# Tracing substitutions in a minibinder against S-adenosylmethionine decarboxylase

A histidine on a helix of the target, bacterial S-adenosylmethionine decarboxylase proenzyme, lay amid the side chains of a 78-residue minibinder. All structures and changes in binding described here were predicted, not measured.

Target sequence: MTKALGKHLIAELWVREPHLLNDLELVRDTLLAASKCGGFTVLDLSSHTFSPHGVTAVVLLSESHMSIHTWPEHGYAAVDIFTCGGSPRKALEEIERRLDVDRMEVRELDRGLLGQAPARPPHSDRDRRVDLSRAV

Starting binder: SLLRRARVLLDFAKSQSEELPFSPEQRQLIADFERFYLDFERLARSGEATEAVLEETRRRYRAFVEEIDAIIKELQNQ

Structure prediction before any mutation:
């Protein structure tokens, strides 16, 4: 069994009400509620609204971070949850519920795989790849 | 709240109409929803929003969400 230091969920969200992705307060409240559902400790929340549309918000957690970037004009949001504890899946489920997500695609990456030392690092060629096809 | 969701929707529709080439008929849909929203806002703030007003507002809100989404998708594909 491989023991990872952290888990990174990368989620693609398409929502039923695209205009709500432009609501800064809804997005902020969603990330705070998700943190609670995931069992995370919130240290800071930074957010910004863009012209003409779009919200970016980042939550600093004792367990690492969560972020969201919205494209209301496409009804789409990109969500990152990187944690070393708690339940990132429960956090993502709360985001899905609050934003009324229609379709979601999730990829999960293990980070800090200390029991499997990598081979000698490549020089300047194709480099080391992270396998983004792993999903929970 | 429904009042907040409707305002966010109205503001978004107006912003989209500044970025995409809405037709006069499509702009009229926004104007119609704005008039409805203003009436709802008045009733909600005065405590006169009955259950019937709320039900009609939800119906109009949902219809407008679908109309605006369809318009944006159509115009983005041009």
């Amino acid at each position: 069994m491989t023991k990872a230091l952290g888990k990174h969920l990368i989620a693609e969200l398409w929502v039923r009400e695209p205009h709500l992705l432009n609501d800064l307060e809804l997005v902020r409240d969603t990330l705070l509620a998700a943190s609670k559902c995931g069992g995370f400790t919130v240290l800071d929340l930074s957010s910004h609204t863009f012209s003409p549309h779009g919200v970016t918000a980042v939550v600093l957690l004792s367990e690492s971070h969560m972020s969201i970037h919205t494209w209301p004009e496409h009804g789409y949001a990109a969500v990152d949850i990187f944690t070393c504890g708690g339940s990132p899946r429960k956090a993502l489920e709360e985001i899905e519920r609050r934003l009324d997500v229609d379709r979601m695609e999730v990829r999960e990456l293990d980070r800090g795989l200390l029991g499997q030392a990598p081979a000698r690092p490549p020089h300047s060629d194709r480099d080391r790849r992270v396998d983004l096809s792993r999903a929970v | 709240s429904l009042l907040r969701r409707a305002r966010v929707l109205l503001d978004f529709a107006k912003s989209q109409s500044e970025e995409l080439p809405f037709s006069p008929e499509q702009r009229q849909l926004i104007a119609d929803f704005e008039r409805f929203y203003l009436d709802f806002e008045r009733l909600a703030r005065s405590g006169e929003a009955t259950e019937a007003v709320l039900e009609e507002t939800r119906r109009r809100y949902r219809a407008f969400v679908e109309e605006i989404d369809a318009i944006i998708k159509e115009l983005q594909n041009q």

That histidine, His19, met binder Val8, Leu9 and Phe12 from helix 1, and Tyr61 and Val65 from helix 3. Around it, the target offered acidic residues and loops carrying Pro52, His53 and Pro72. Each trial was built on and compared with the best design so far, called the reference.

## Trial 1: Leu9→Tyr and Gln16→Asn

In binder helix 1, Leu9 rested against target His19, while Gln16 touched and hydrogen-bonded to target His53. In this variant, predicted binding was far weaker than in the reference. No reliable pose emerged, and this trial alone could not apportion the loss between the substitutions.

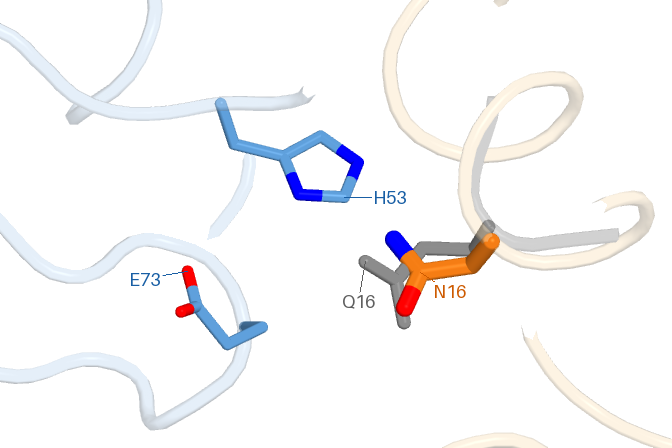
Gln16→Asn overlaid on the earlier pose, with the old side chain gray, the new one orange, and target His53 and Glu73 blue. Each close-up shows one of several predicted models, with close polar atoms joined by dashes; some don't hold up in repeat predictions, and the text doesn't count them.

## Trial 2: Ala6→Met and Asp69→Asn

Binder Ala6, in helix 1, had no stable target contact, and Asp69, in helix 3, grazed target Pro18. With both substitutions in place, predicted affinity rose, and this became the reference. Asn69 settled against Pro18, while Met6 made no lasting contact. Removing a negative charge near an acidic surface may have helped, but neither change was tested alone.

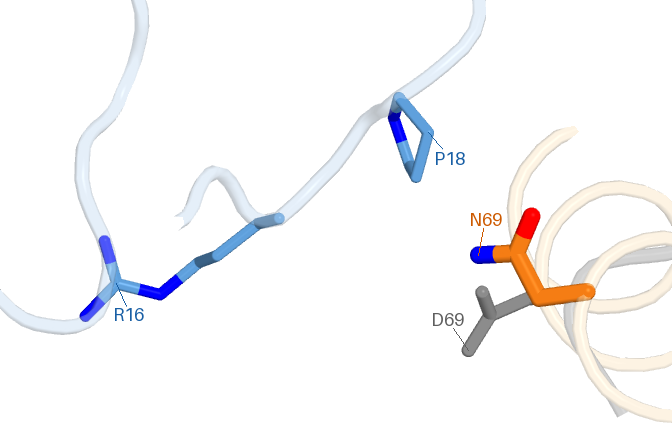
Asp69→Asn beside target Arg16 and Pro18.

## Trial 3: Glu67→Arg

Binder Glu67, in helix 3, had no persistent target partner. With arginine, the binder was predicted to hold about as tightly, and the reference stayed. Arg67 found no partner either, which probably explains why reversing the charge mattered little.

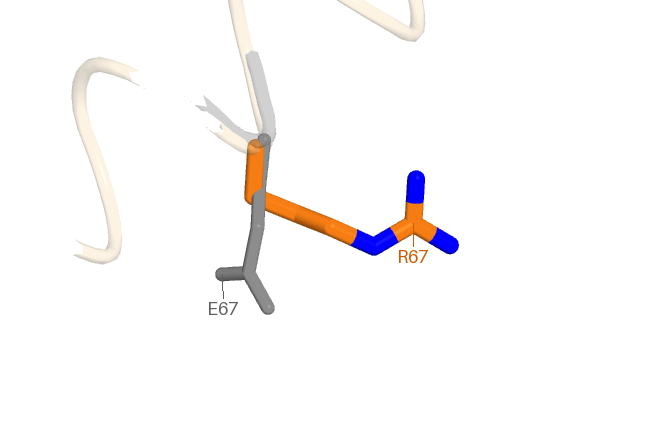
Glu67→Arg, with no target residue close enough to draw.

## Trial 4: Arg4→Phe

Binder Arg4, early in helix 1, formed a salt bridge with target Asp23. In the Arg4→Phe variant, modelled binding was far weaker. The ring lay against Asp23 but could not pair with its charge, the likely source of the loss.

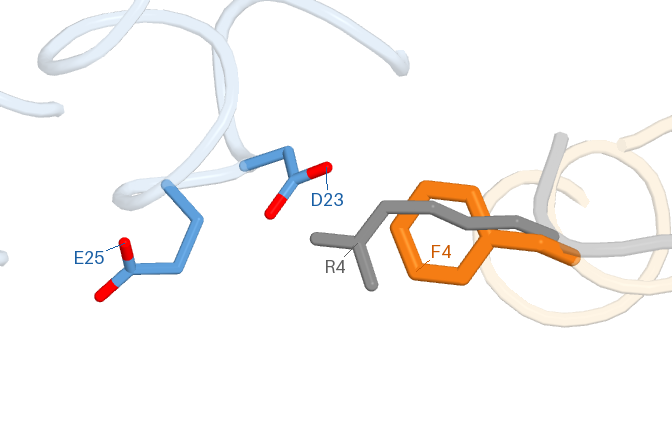
Arg4→Phe beside target Asp23 and Glu25.

## Trial 5: Leu9→Tyr

Binder Leu9, which leaned on target His19, was now replaced alone. When tyrosine went in, predicted affinity fell sharply, again without a dependable pose. This substitution could therefore account for the loss in trial 1, perhaps because its ring was too large for the space beside His19.

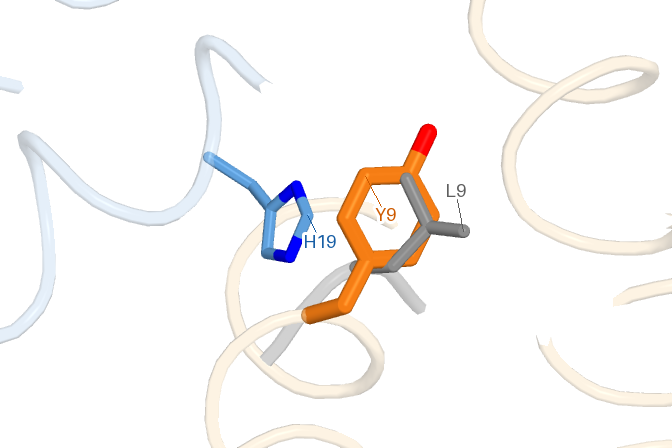
Leu9→Tyr with target His19.

## Trial 6: Ile72→Leu

Binder Ile72, in helix 3, only brushed target Glu73. With leucine, the binder was predicted to bind less tightly. Leu72 kept no regular target contact, but so small a change in contacts did not clearly explain the result.

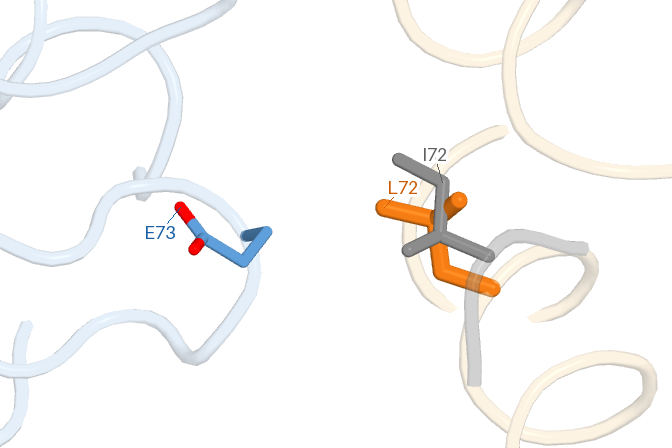
Ile72→Leu near target Glu73.

## Trial 7: Glu19→Phe and Gln76→His

Binder Glu19, in helix 1, lay against target Pro52, and Gln76, in helix 3, hydrogen-bonded to the backbone of target Glu73. In the double variant, computed binding was weaker. Phe19 still met Pro52, whereas His76 hardly reached Glu73. The missing hydrogen bond was a plausible cause, although the substitutions were not separated.

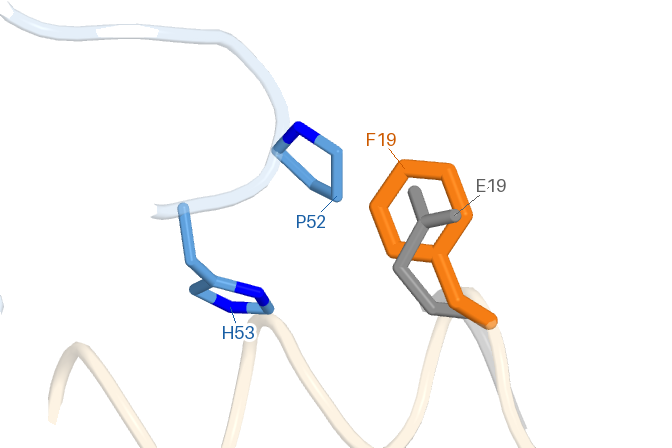
Glu19→Phe beside target Pro52 and His53.

## Trial 8: Gln16→Phe

Binder Gln16 sat against target His53 and hydrogen-bonded to it. When phenylalanine replaced it, predicted affinity fell.

Phe16 touched target His53 and Glu73, binder Phe12 reached target Pro18, and binder Glu19 gained a hydrogen bond to His53. However, binder positions 15 and 16 both lost theirs to that histidine. The rigid ring may have fitted poorly enough to outweigh the added contacts.

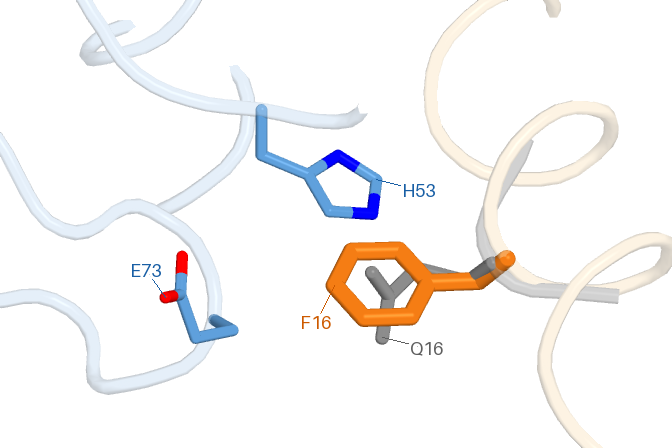
Gln16→Phe beside target His53 and Glu73.

## Trial 9: Gln16→Met

The same binder glutamine, partner of target His53, was next changed to methionine. With Gln16→Met, the binder was predicted to bind more tightly and became the reference. Met16 gave up the hydrogen bond and nestled against target His53 and Glu73. Phenylalanine had reached both too, so methionine's advantage probably lay in a slim, flexible chain that could adapt to them.

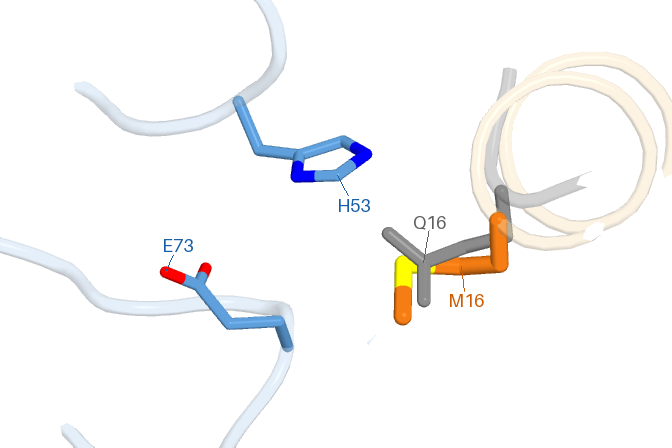
Gln16→Met beside target His53 and Glu73.

## Trial 10: Met16→Leu

Binder Met16 now spanned target His53 and Glu73. In the Met16→Leu variant, modelled binding was weaker. Leu16 only skimmed both, although binder Phe12 gained contact with target Pro18 and binder Ser15 hydrogen-bonded to the backbone of target Pro52. Leucine is also nonpolar, but its shorter, branched chain apparently lacked the reach.

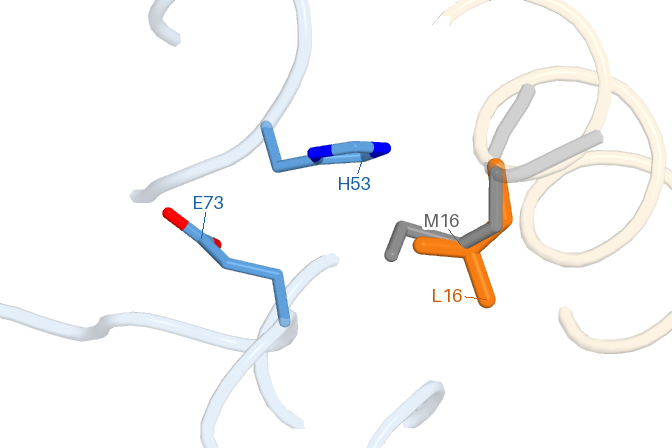
Met16→Leu beside target His53 and Glu73.

## Trial 11: Ser15→Thr

Binder Ser15, in helix 1, hydrogen-bonded to target His53. When threonine took its place, predicted affinity roughly held, and the reference kept serine. Thr15 leaned on target Pro52 instead, while binder Phe12 and Met16 lost their packing against His53. The new contact may have offset those losses.

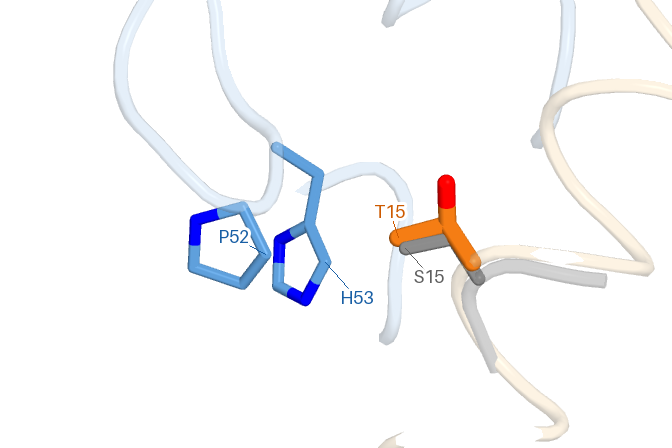
Ser15→Thr beside target Pro52 and His53.

## Trial 12: Arg5→Leu and Tyr61→Met

Binder Arg5, in helix 1, lay along target Leu20. Binder Tyr61 rested on target Glu17 and hydrogen-bonded to it and to His19. With both replaced, the binder was predicted to bind far less tightly. No trustworthy pose remained. Losing the tyrosine hydroxyl could have mattered, but so could losing the arginine.

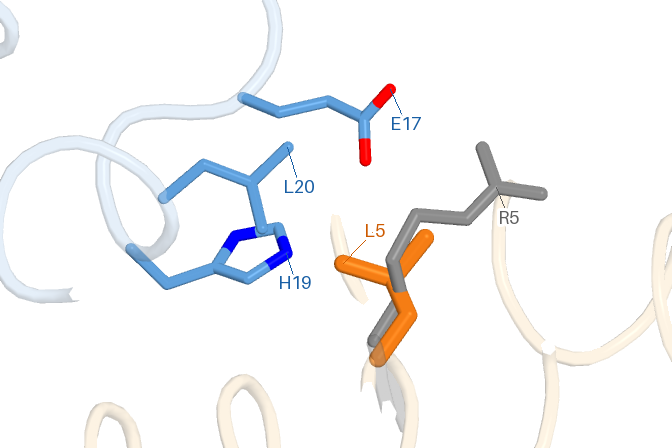
Arg5→Leu overlaid on the earlier pose, with target Glu17, His19 and Leu20.

## Trial 13: Val8→Leu

Binder Val8, in helix 1, touched target His19 and Asp23. In the Val8→Leu variant, predicted binding was stronger, making it the reference.

Leu8 itself kept only the Asp23 contact. Elsewhere, binder Phe12 gained target Pro18 and Glu73, while binder Glu19 left target Pro52. The longer side chain may have shifted the helix so that the Phe12 ring sat more snugly.

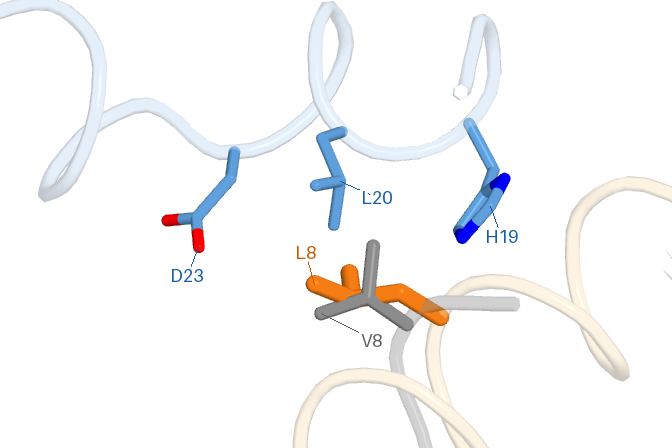
Val8→Leu beside target His19, Leu20 and Asp23.

## Trial 14: Phe12→Ile

Binder Phe12, in helix 1, sat among target Pro18, His19, His53, Pro72 and Glu73. When isoleucine was introduced, predicted affinity dropped steeply.

Ile12 picked up target Asn22 but lost Pro18 and Glu73. Despite gains at binder Leu8, Ser15 and Tyr61, binder Arg5 left target Leu20, and binder Glu19 and Gln76 lost their hydrogen bonds. Such scattered changes suggested that the broad ring had helped seat both helices.

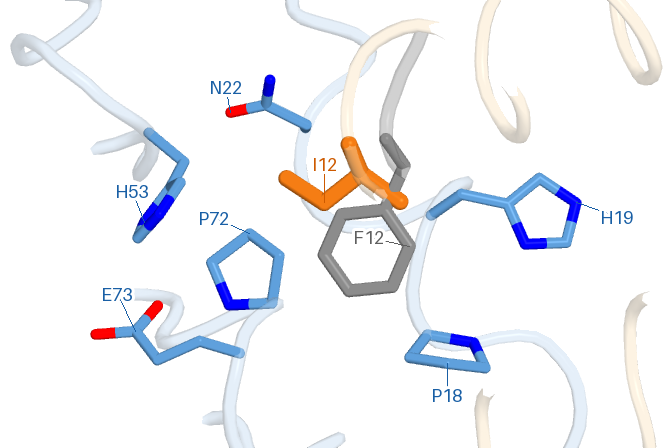
Phe12→Ile among target Pro18, His19, Asn22, His53, Pro72 and Glu73.

## Trial 15: Leu8→Val and Met16→Ile

Binder Leu8 contacted target Asp23, and binder Met16 contacted target His53 and Glu73. With these substitutions, the binder was expected to hold far less tightly.

Val8 regained target His19, and Ile16 kept methionine's partners. Binder Phe12 lost target Pro18 and Glu73, while binder Glu19 traded its hydrogen bond to target His53 for contact with Pro52. Undoing trial 13 probably explained part of the loss, and isoleucine's branching near the backbone may have added to it.

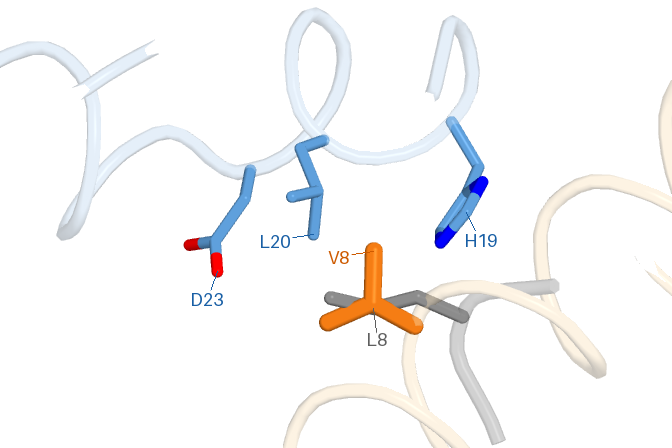
Leu8→Val beside target His19, Leu20 and Asp23.

## Trial 16: Tyr61→Lys

From helix 3, binder Tyr61 hydrogen-bonded to target Glu17 and His19 and lay against Glu17. In the Tyr61→Lys variant, computed binding was far weaker. Lys61 formed a salt bridge with Glu17, which apparently could not replace the ring's packing and the hydroxyl's link to His19.

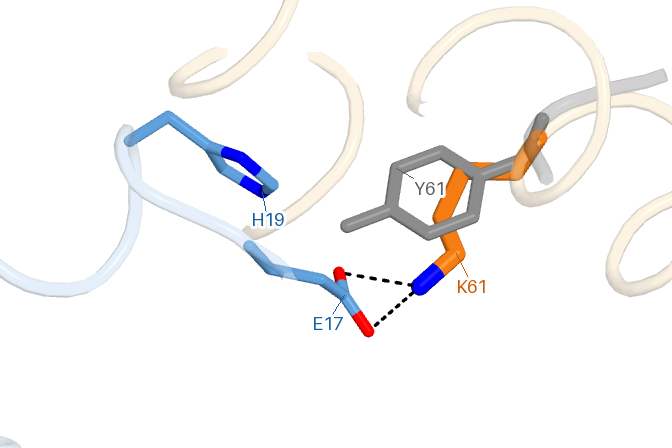
Tyr61→Lys beside target Glu17 and His19.

## The resulting design and what the predictions favor

The best design came from trial 13. It carried Ala6→Met, Val8→Leu, Gln16→Met and Asp69→Asn, had a confidently modelled interface, and was predicted to bind far better than the start.

Final binder: SLLRRMRLLLDFAKSMSEELPFSPEQRQLIADFERFYLDFERLARSGEATEAVLEETRRRYRAFVEEINAIIKELQNQ

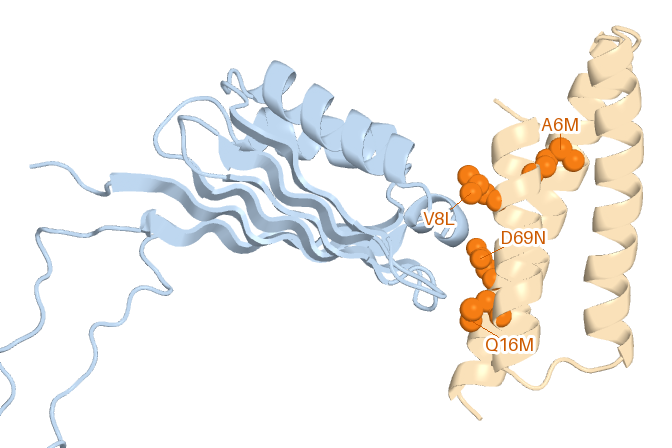
The final complex, with the target pale blue, the binder pale orange, and side chains that differ from the start as orange spheres.

On binder helix 1, the predictions favor an aromatic Phe12 between the target's helix and loops, with Leu9 against target His19 and leucine rather than valine at position 8. They favor a positive Arg4 beside target Asp23 and Glu25, and a long, flexible, nonpolar Met16 across target His53 and Glu73.

On helix 3, they favor Tyr61 linking target Glu17 and His19, and isoleucine over leucine at position 72. The amides of Asn69 and Gln76 hydrogen-bonded to the target backbone at Arg16 and Glu73, respectively, though neither position was tested alone.

The predictions argue against bulky rings at binder positions 4, 9 and 16, branched side chains at 16, and giving up the rings at 12 and 61, even in exchange for a new contact or salt bridge.